Designing a minibinder against a plant lipid-transfer protein

The surface covered by the binder lay along one helix of a non-specific lipid-transfer protein from the rose family (Rosaceae), and took in the stretch just after that helix and a separate loop nearby. Prolines and aliphatic side chains made up much of it.

Target sequence: MARFEVSARGFAFTVLLVSMVVTTPYATNATITCGEVTALLTPCIPFGVLGGIVPPDCCAGIKGLNAAQNTTEDRRIACTCIQEGAARIPLIDYDRINTLGDLCGSPCPYKVYPSTDCSQVS

Starting binder, a helical minibinder of 66 residues: DYEIDMLKEIFRLILAQGANREQFRGFKYKIRPYRNEEFVEFMVEELEDHGIDEEEIEEIIDFLLA

Computed backbone of the complex, before any changes:
């Protein structure tokens, strides 16, 4: 059983890279960027494609993203970033990714599909 | 093929997250159309880079290809 669990030996490199990102002031309160959205939501990609358990880092990213969306403009930008990012992932399940807010206890006020008009997000 | 490249990146992500049996099972079904010698070699190399020993690598690969 434990043989199917891969050790987190690579965490040393991952933690170092995350620490470098955390120490940079890329997360400003002025305007959210697609780079920030991508960085926060990258851990969610395996869930969106494969299903299964939502990784803890994905929920942390969802919570961080929802906390960073303070204005209508922030929500429209984030909506667009998610829509464009998901479109580059042809195996993604849109219904599954739209459940993440509820699964992580951080409900999102909008859903993102290829048909979503992000300019109408309030 | 961008689909193969995306599956490779997903494999890297699940290994970085401390992959468990459920993620390997989901991955097994997604890779079925793309299981070739080159993709298997990719998976072995990634597992080796994460410090997984050869015996466990064989078990993981056997599971993924079954």
């Amino acid at each position: 059983m434990a043989r199917f669990e891969v050790s987190a030996r690579g965490f040393a490199f991952t933690v170092l890279l995350v620490s470098m990102v955390v120490t940079t002031p890329y997360a400003t309160n002025a305007t959210i960027t697609c780079g920030e959205v991508t960085a926060l939501l990258t851990p969610c990609i395996p869930f969106g494609v494969l299903g299964g358990i939502v990784p803890p880092d994905c929920c942390a990213g969802i919570k961080g993203l929802n906390a960073a969306q303070n204005t209508t403009e922030d929500r429209r930008i984030a909506c667009t970033c998610i829509q464009e990012g998901a479109a580059r992932i042809p195996l993604i399940d849109y219904d599954r990714i739209n459940t993440l807010g509820d699964l992580c206890g951080s409900p999102c006020p909008y859903k993102v599909y290829p048909s979503t008009d992000c300019s109408q997000v309030s | 093929d961008y689909e193969i490249d995306m599956l490779k990146e997903i494999f890297r992500l699940i290994l970085a997250q401390g992959a468990n049996r459920e993620q390997f099972r989901g991955f097994k079904y997604k890779i079925r159309p793309y299981r070739n010698e080159e993709f298997v070699e990719f998976m072995v190399e990634e597992l080796e880079d994460h410090g997984i020993d050869e015996e466990e690598i064989e078990e993981i690969i056997d599971f993924l290809l079954a």

All structures and outcomes here were computed predictions, and real binding may differ. Each design was made from the best one so far, called the incumbent, and compared with it. The starting binder was the first incumbent, and it could not be placed on the target with confidence.

The first design changed Glu59 to Tyr in the binder's fourth helix, where no contacts could be assigned. The substitution was predicted to be tolerated, with no real gain or loss. The placement remained uncertain, and the incumbent stayed.

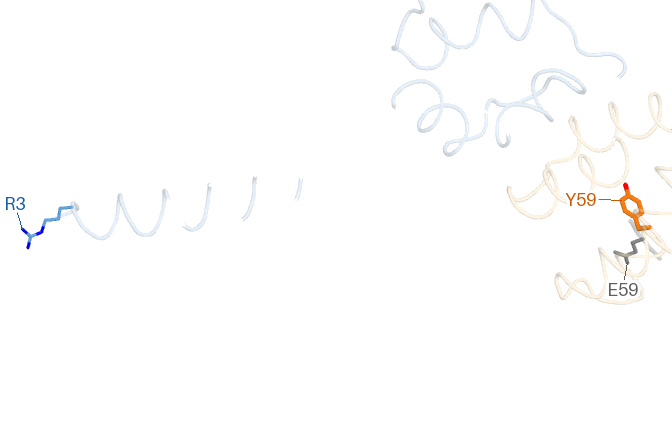
Glu59 to Tyr with the target's Arg3, showing the old side chain in gray, the new one in orange and target residues in blue. Each close-up shows one of several predicted models, with close polar atoms joined by dashes; a bond that most other predictions lack is treated as absent in the text.

The second design changed Tyr2 to Glu and Met6 to Thr, both in the first helix and both without assignable contacts. This pair was predicted to be helpful and gave a new incumbent. The binder now had a definite position, with Glu2 grazing the target's Pro90 and Thr6 grazing its Ile89, Pro90 and Leu91. Smaller side chains may have let the helix settle against this loop, though such light contacts explained little.

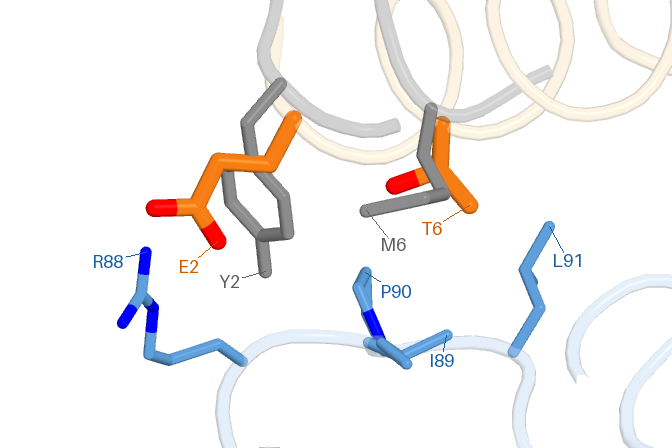
Tyr2 to Glu and Met6 to Thr with the target's Arg88, Ile89, Pro90 and Leu91.

The third design changed Gln17 to Tyr and Asn20 to Asp. Gln17, in the first helix, had hydrogen-bonded to the backbone of the target's Pro43 and rested on its Pro55, while Asn20, in the following loop, had brushed the target's Ile53. The substitutions were predicted to be damaging. The binder's position became uncertain again, perhaps because it still depended on the glutamine's hydrogen bond.

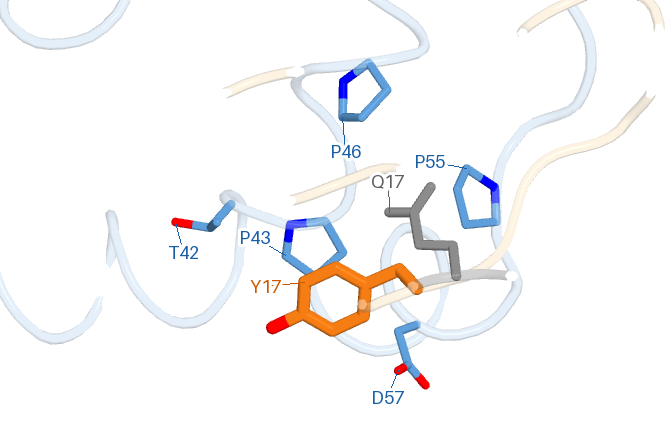
Gln17 to Tyr with the target's Thr42, Pro43, Pro46, Pro55 and Asp57.

The fourth design changed Glu2 to His, Gln17 to Ala and Asn20 to Leu, at positions that had met the target's Pro90, its Pro43 and Pro55, and its Ile53, respectively. Together they were predicted to be harmful, and no reliable complex emerged. Alanine could not supply the glutamine's hydrogen bond, although either other substitution might have contributed.

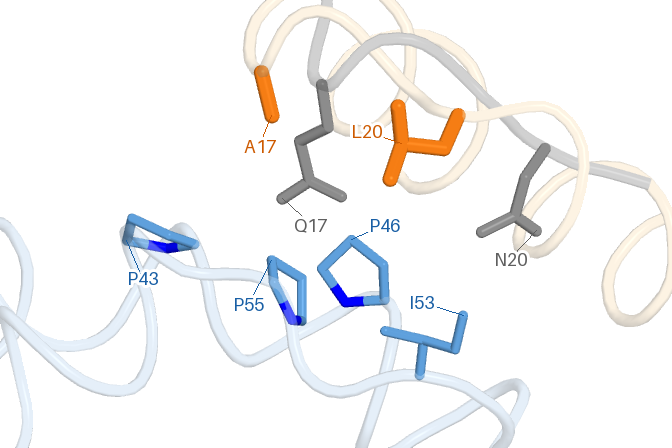
Gln17 to Ala and Asn20 to Leu with the target's Pro43, Pro46, Ile53 and Pro55.

The fifth design changed Ile10 to Val in the first helix, and Gly26 to Tyr and Lys30 to Trp in the second. Ile10 had lain against the target's Pro46, Val49 and Leu50, Gly26 had skimmed that Leu50, and Lys30 had leaned on Val49 and Leu50. The combination was predicted to be severely damaging. No dependable placement remained, possibly because two large rings crowded the target's Leu50.

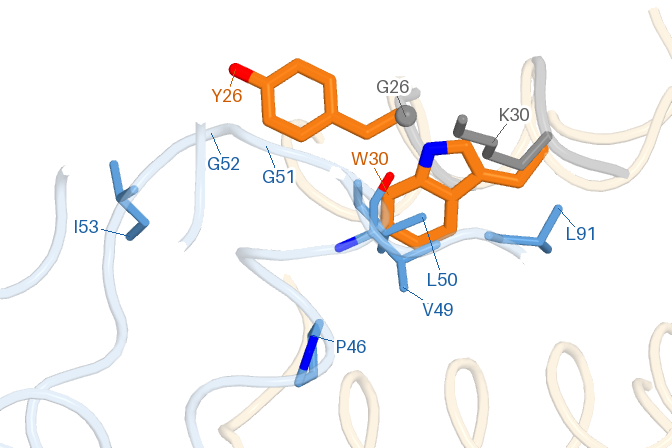
Gly26 to Tyr and Lys30 to Trp, laid onto the incumbent's pose, with the target's Val49, Leu50, Gly51 and Gly52.

The sixth design changed only Gln17 to Tyr, replacing the residue that met the target's Pro43 and Pro55. On its own, this was predicted to be harmful. The binder again lacked a settled position, so in this background the tyrosine was enough to cause a setback without Asp20.

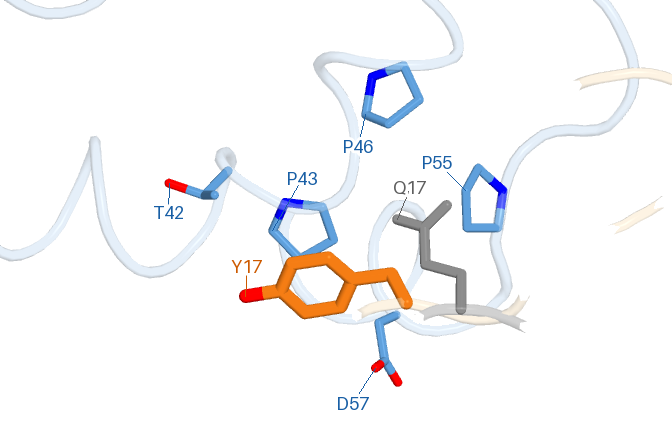
Gln17 to Tyr with the target's Thr42, Pro43, Pro46, Pro55 and Asp57.

The seventh design changed Glu3 to Gly and Leu13 to Asp in the first helix. Glu3 had rested on the target's Leu91, and Leu13 on its Thr42, Ile45 and Pro46. These substitutions were predicted to be very harmful, leaving no trustworthy arrangement. Glycine tends to weaken helices, and a carboxylate is costly to bury against nonpolar groups, so either could have been responsible.

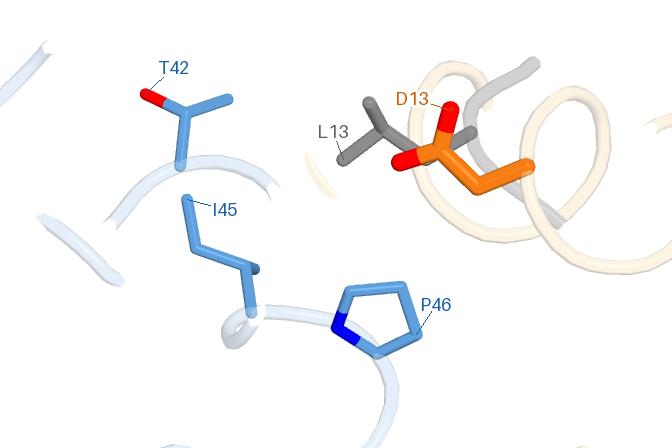
Leu13 to Asp with the target's Thr42, Ile45 and Pro46.

The eighth design changed Lys30 to Tyr, where the lysine had lain across the target's Val49 and Leu50. This single substitution was predicted to be highly damaging, and the binder could no longer be placed reliably. Lysine's slender, flexible chain can cover nonpolar groups while keeping its charge in water. A rigid ring probably fitted poorly, which would also agree with the earlier Trp30 result.

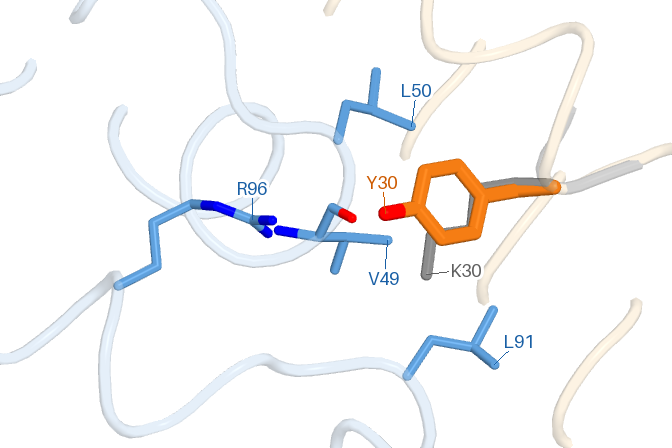
Lys30 to Tyr, laid onto the incumbent's pose, with the target's Val49, Leu50, Leu91 and Arg96.

The ninth design changed Ile10 to Val, Ile14 to Met and Glu59 to Ser. Ile10 had covered the target's Pro46, Val49 and Leu50, Ile14 had touched its Pro46, and Glu59 had made no lasting contact. The set was predicted to be strongly advantageous and became the incumbent. Val10 kept the same partners, Met14 lay against the target's Leu50 instead of Pro46, and Ser59 stayed clear of the interface. A smaller residue beside a more flexible one may have improved the fit, but no substitution was tested alone. Valine itself now seemed an unlikely cause of the fifth design's setback.

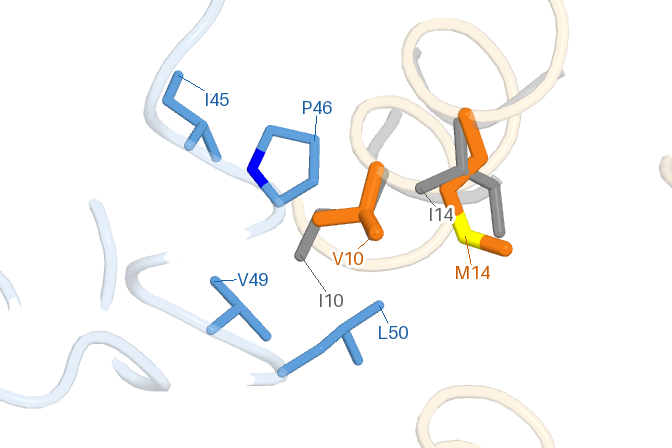
Ile10 to Val and Ile14 to Met with the target's Ile45, Pro46, Val49 and Leu50.

The tenth design changed Val10 to His and Leu13 to Ile, replacing residues that together covered the target's Thr42, Ile45, Pro46, Val49 and Leu50. The pair was predicted to be severely harmful. The complex became uncertain, plausibly because histidine was too polar and bulky here, or because isoleucine branched too near the backbone.

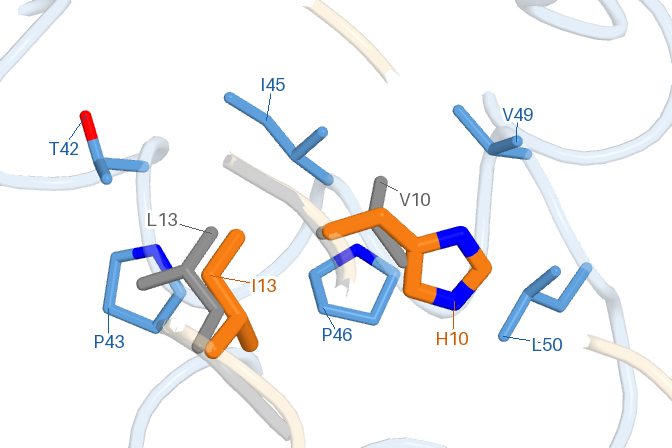
Val10 to His and Leu13 to Ile, laid onto the incumbent's pose, with the target's Thr42, Ile45, Pro46, Val49 and Leu50.

The eleventh design changed Glu3 to Val, Gln17 to Tyr and Asn20 to Asp. Glu3 had been lying on the target's Pro90 and Leu91, Gln17 still met its Pro43 and Pro55, and Asn20 brushed its Ile53. The trio was predicted to be advantageous and was carried forward. Val3 kept both partners, Tyr17 lay against the target's Pro43, Pro55 and Asp57, and Asp20 pressed on its Ile53 and hydrogen-bonded to that residue's backbone. The binder's Met14 also gained the target's Pro46, and its Gln23 gained Leu50 and a hydrogen bond to the Gly51 backbone. Tyr17 and Asp20 had fared poorly in the third design, so their effect evidently depended on context. The ninth design's substitutions, or Val3, may have seated the helix so that the ring could use the prolines.

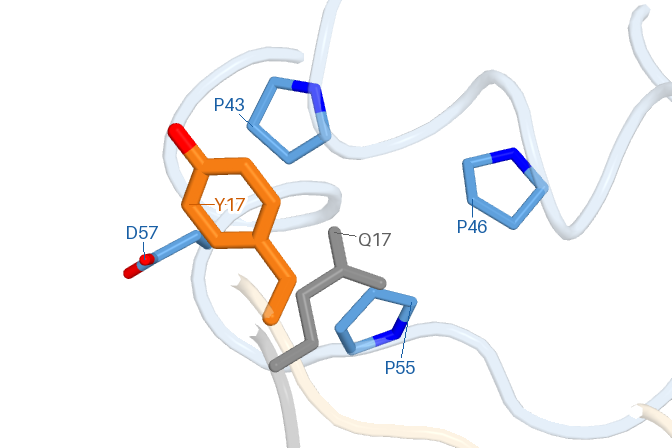
Gln17 to Tyr with the target's Pro43, Pro46, Pro55 and Asp57.

The twelfth design changed Leu7 to Ile, Tyr17 to Trp and Asp20 to Asn. Leu7, in the first helix, had touched the target's Leu91, Tyr17 its Pro43, Pro55 and Asp57, and Asp20 its Ile53. Although chemically conservative, the substitutions were predicted to be very damaging. No reliable placement was found, suggesting that precise shape mattered at one or more of these positions.

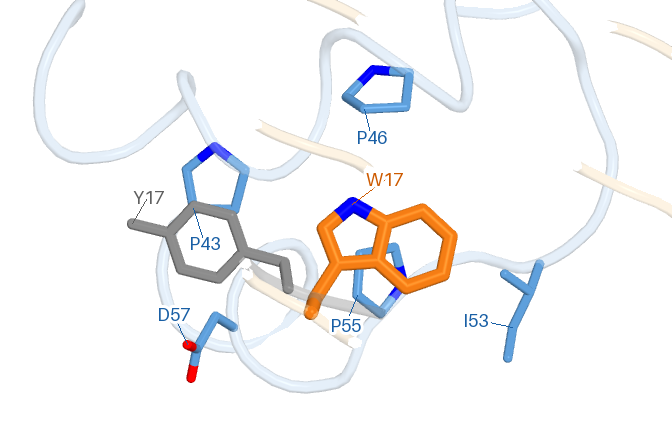
Tyr17 to Trp, laid onto the incumbent's pose, with the target's Pro43, Pro46, Ile53, Pro55 and Asp57.

The thirteenth design changed Leu7 to Ile, Leu13 to Ser and Met14 to Glu. The old residues had covered the target's Leu91, its Thr42, Ile45 and Pro46, and its Pro46 and Leu50, respectively. This was predicted to be highly harmful, and the binder had no settled position. Making the nonpolar face of the helix polar was a likely cause, though Ile7 had now appeared in two large setbacks.

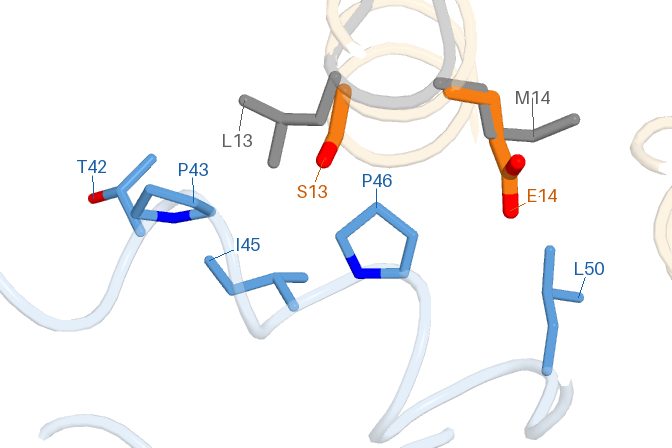
Leu13 to Ser and Met14 to Glu, laid onto the incumbent's pose, with the target's Thr42, Ile45, Pro46 and Leu50.

The fourteenth design changed Tyr17 to Phe, along with Gln23 to Asp and Phe27 to Tyr in the second helix. Tyr17 had met the target's Pro43, Pro55 and Asp57, and Phe27 its Leu50. Gln23 had lain against the target's Leu50, Gly52 and Ile53 and hydrogen-bonded to the Gly51 and Ile53 backbones. The set was predicted to be strongly damaging. The binder shifted, and while Tyr27 kept the target's Leu50, Phe17 lost Pro55 and Asp23 held on to Ile53 alone. Aspartate may have been too short to span the loop.

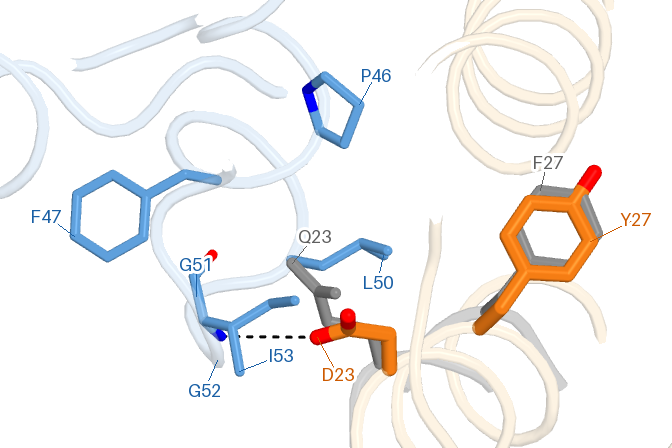
Gln23 to Asp and Phe27 to Tyr with the target's Leu50, Gly51, Gly52 and Ile53.

The fifteenth design changed Leu13 to Lys, Ala19 to Met and Gln23 to Trp. Leu13 had covered the target's Thr42, Ile45 and Pro46, the loop residue Ala19 had grazed its Ile53, and Gln23 had spanned its Leu50 to Ile53. These were predicted to be severely harmful. Trp23 kept the backbone hydrogen bonds and reached the target's Pro46 and Pro55, but Lys13 lost Ile45, Met19 made no lasting contact, and the binder's Val10 and Met14 both lost Pro46. The large ring or the new charge may have lifted the first helix.

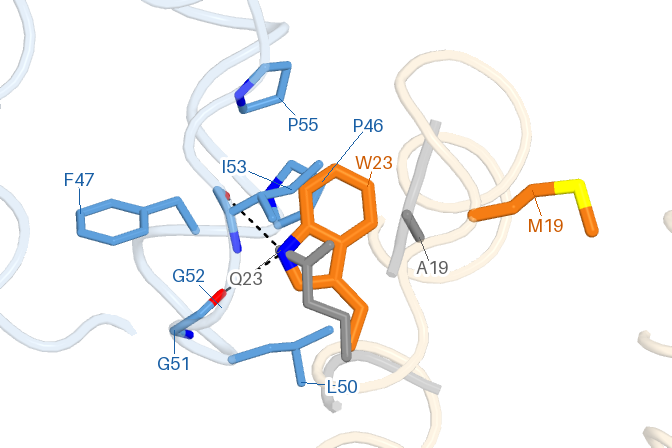
Gln23 to Trp and Ala19 to Met with the target's Pro46, Leu50, Gly51, Ile53 and Pro55.

The sixteenth design changed Gly26 to Ala, where the glycine had only skimmed the target's Leu50. The substitution was predicted to be helpful, making this the incumbent. Ala26 rested properly against that leucine. Its methyl group probably filled a gap too small for the earlier tyrosine, and may also have steadied the helix.

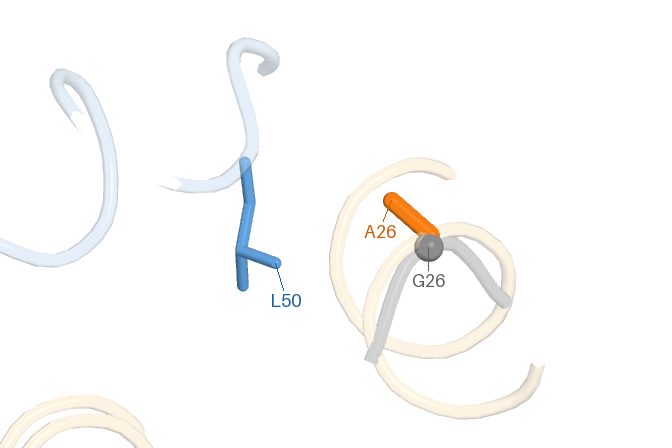
Gly26 to Ala with the target's Leu50.

The seventeenth design changed Glu9 to Phe, Ala19 to Ser and Arg25 to Glu. Glu9 and Arg25, in the first and second helices, had made no lasting contact, and Ala19 had grazed the target's Ile53. The combination was predicted to be advantageous and was kept. Phe9 lightly touched the target's Thr42 and Ile45, Ser19 still grazed Ile53, and Glu25 stayed clear. The binder shifted, and its Gln23 traded packing against the target's Gly52 and Ile53 for Pro46. These modest contacts did not clearly explain the gain.

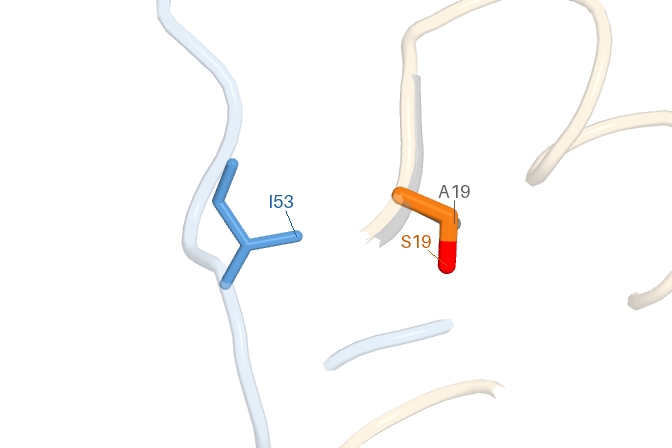
Ala19 to Ser with the target's Ile53.

That design was the best overall, with a confidently modelled interface and a large predicted improvement over the start. It carried the substitutions of the second, ninth, eleventh, sixteenth and seventeenth designs.

Final binder: DEVIDTLKFVFRLMLAYGSDREQFEAFKYKIRPYRNEEFVEFMVEELEDHGIDEEEIESIIDFLLA

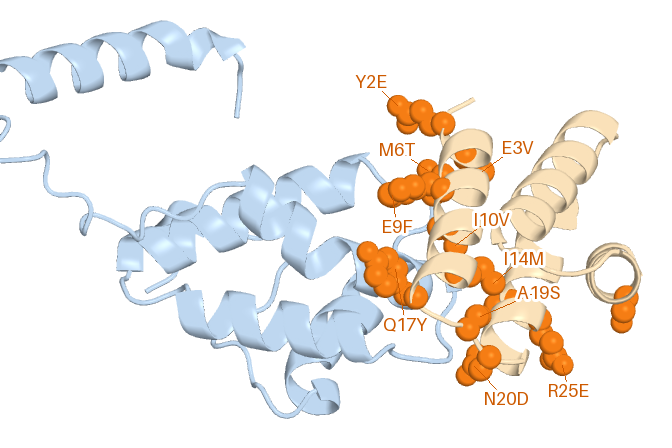
The final complex, with the target in pale blue, the binder in pale orange and side chains that differ from the start as orange spheres.

The predictions favored a closely fitted nonpolar face over the target's Thr42, Ile45, Pro46, Val49 and Leu50, supplied by the binder's Val10, Leu13 and Met14. The binder's Ala26, Phe27 and Lys30 completed the cover of Leu50, with a small side chain preferred at 26 and a flexible one at 30. At one end, the binder's Val3 and Leu7 offered aliphatic groups to the target's Pro90 and Leu91. At the other, its Asp20 and Gln23 offered hydrogen bonds to the target's loop backbone at Gly51 and Ile53, and its Tyr17 lay on Pro43, Pro55 and Asp57, a ring favored only after other positions had changed. The predictions disfavored aromatic rings at binder position 30 and, on evidence from combined substitutions, polar or charged residues at 10, 13 and 14, bulky rings at 23 and 26, a shorter side chain at 23, and any replacement tried for Leu7 or Leu13.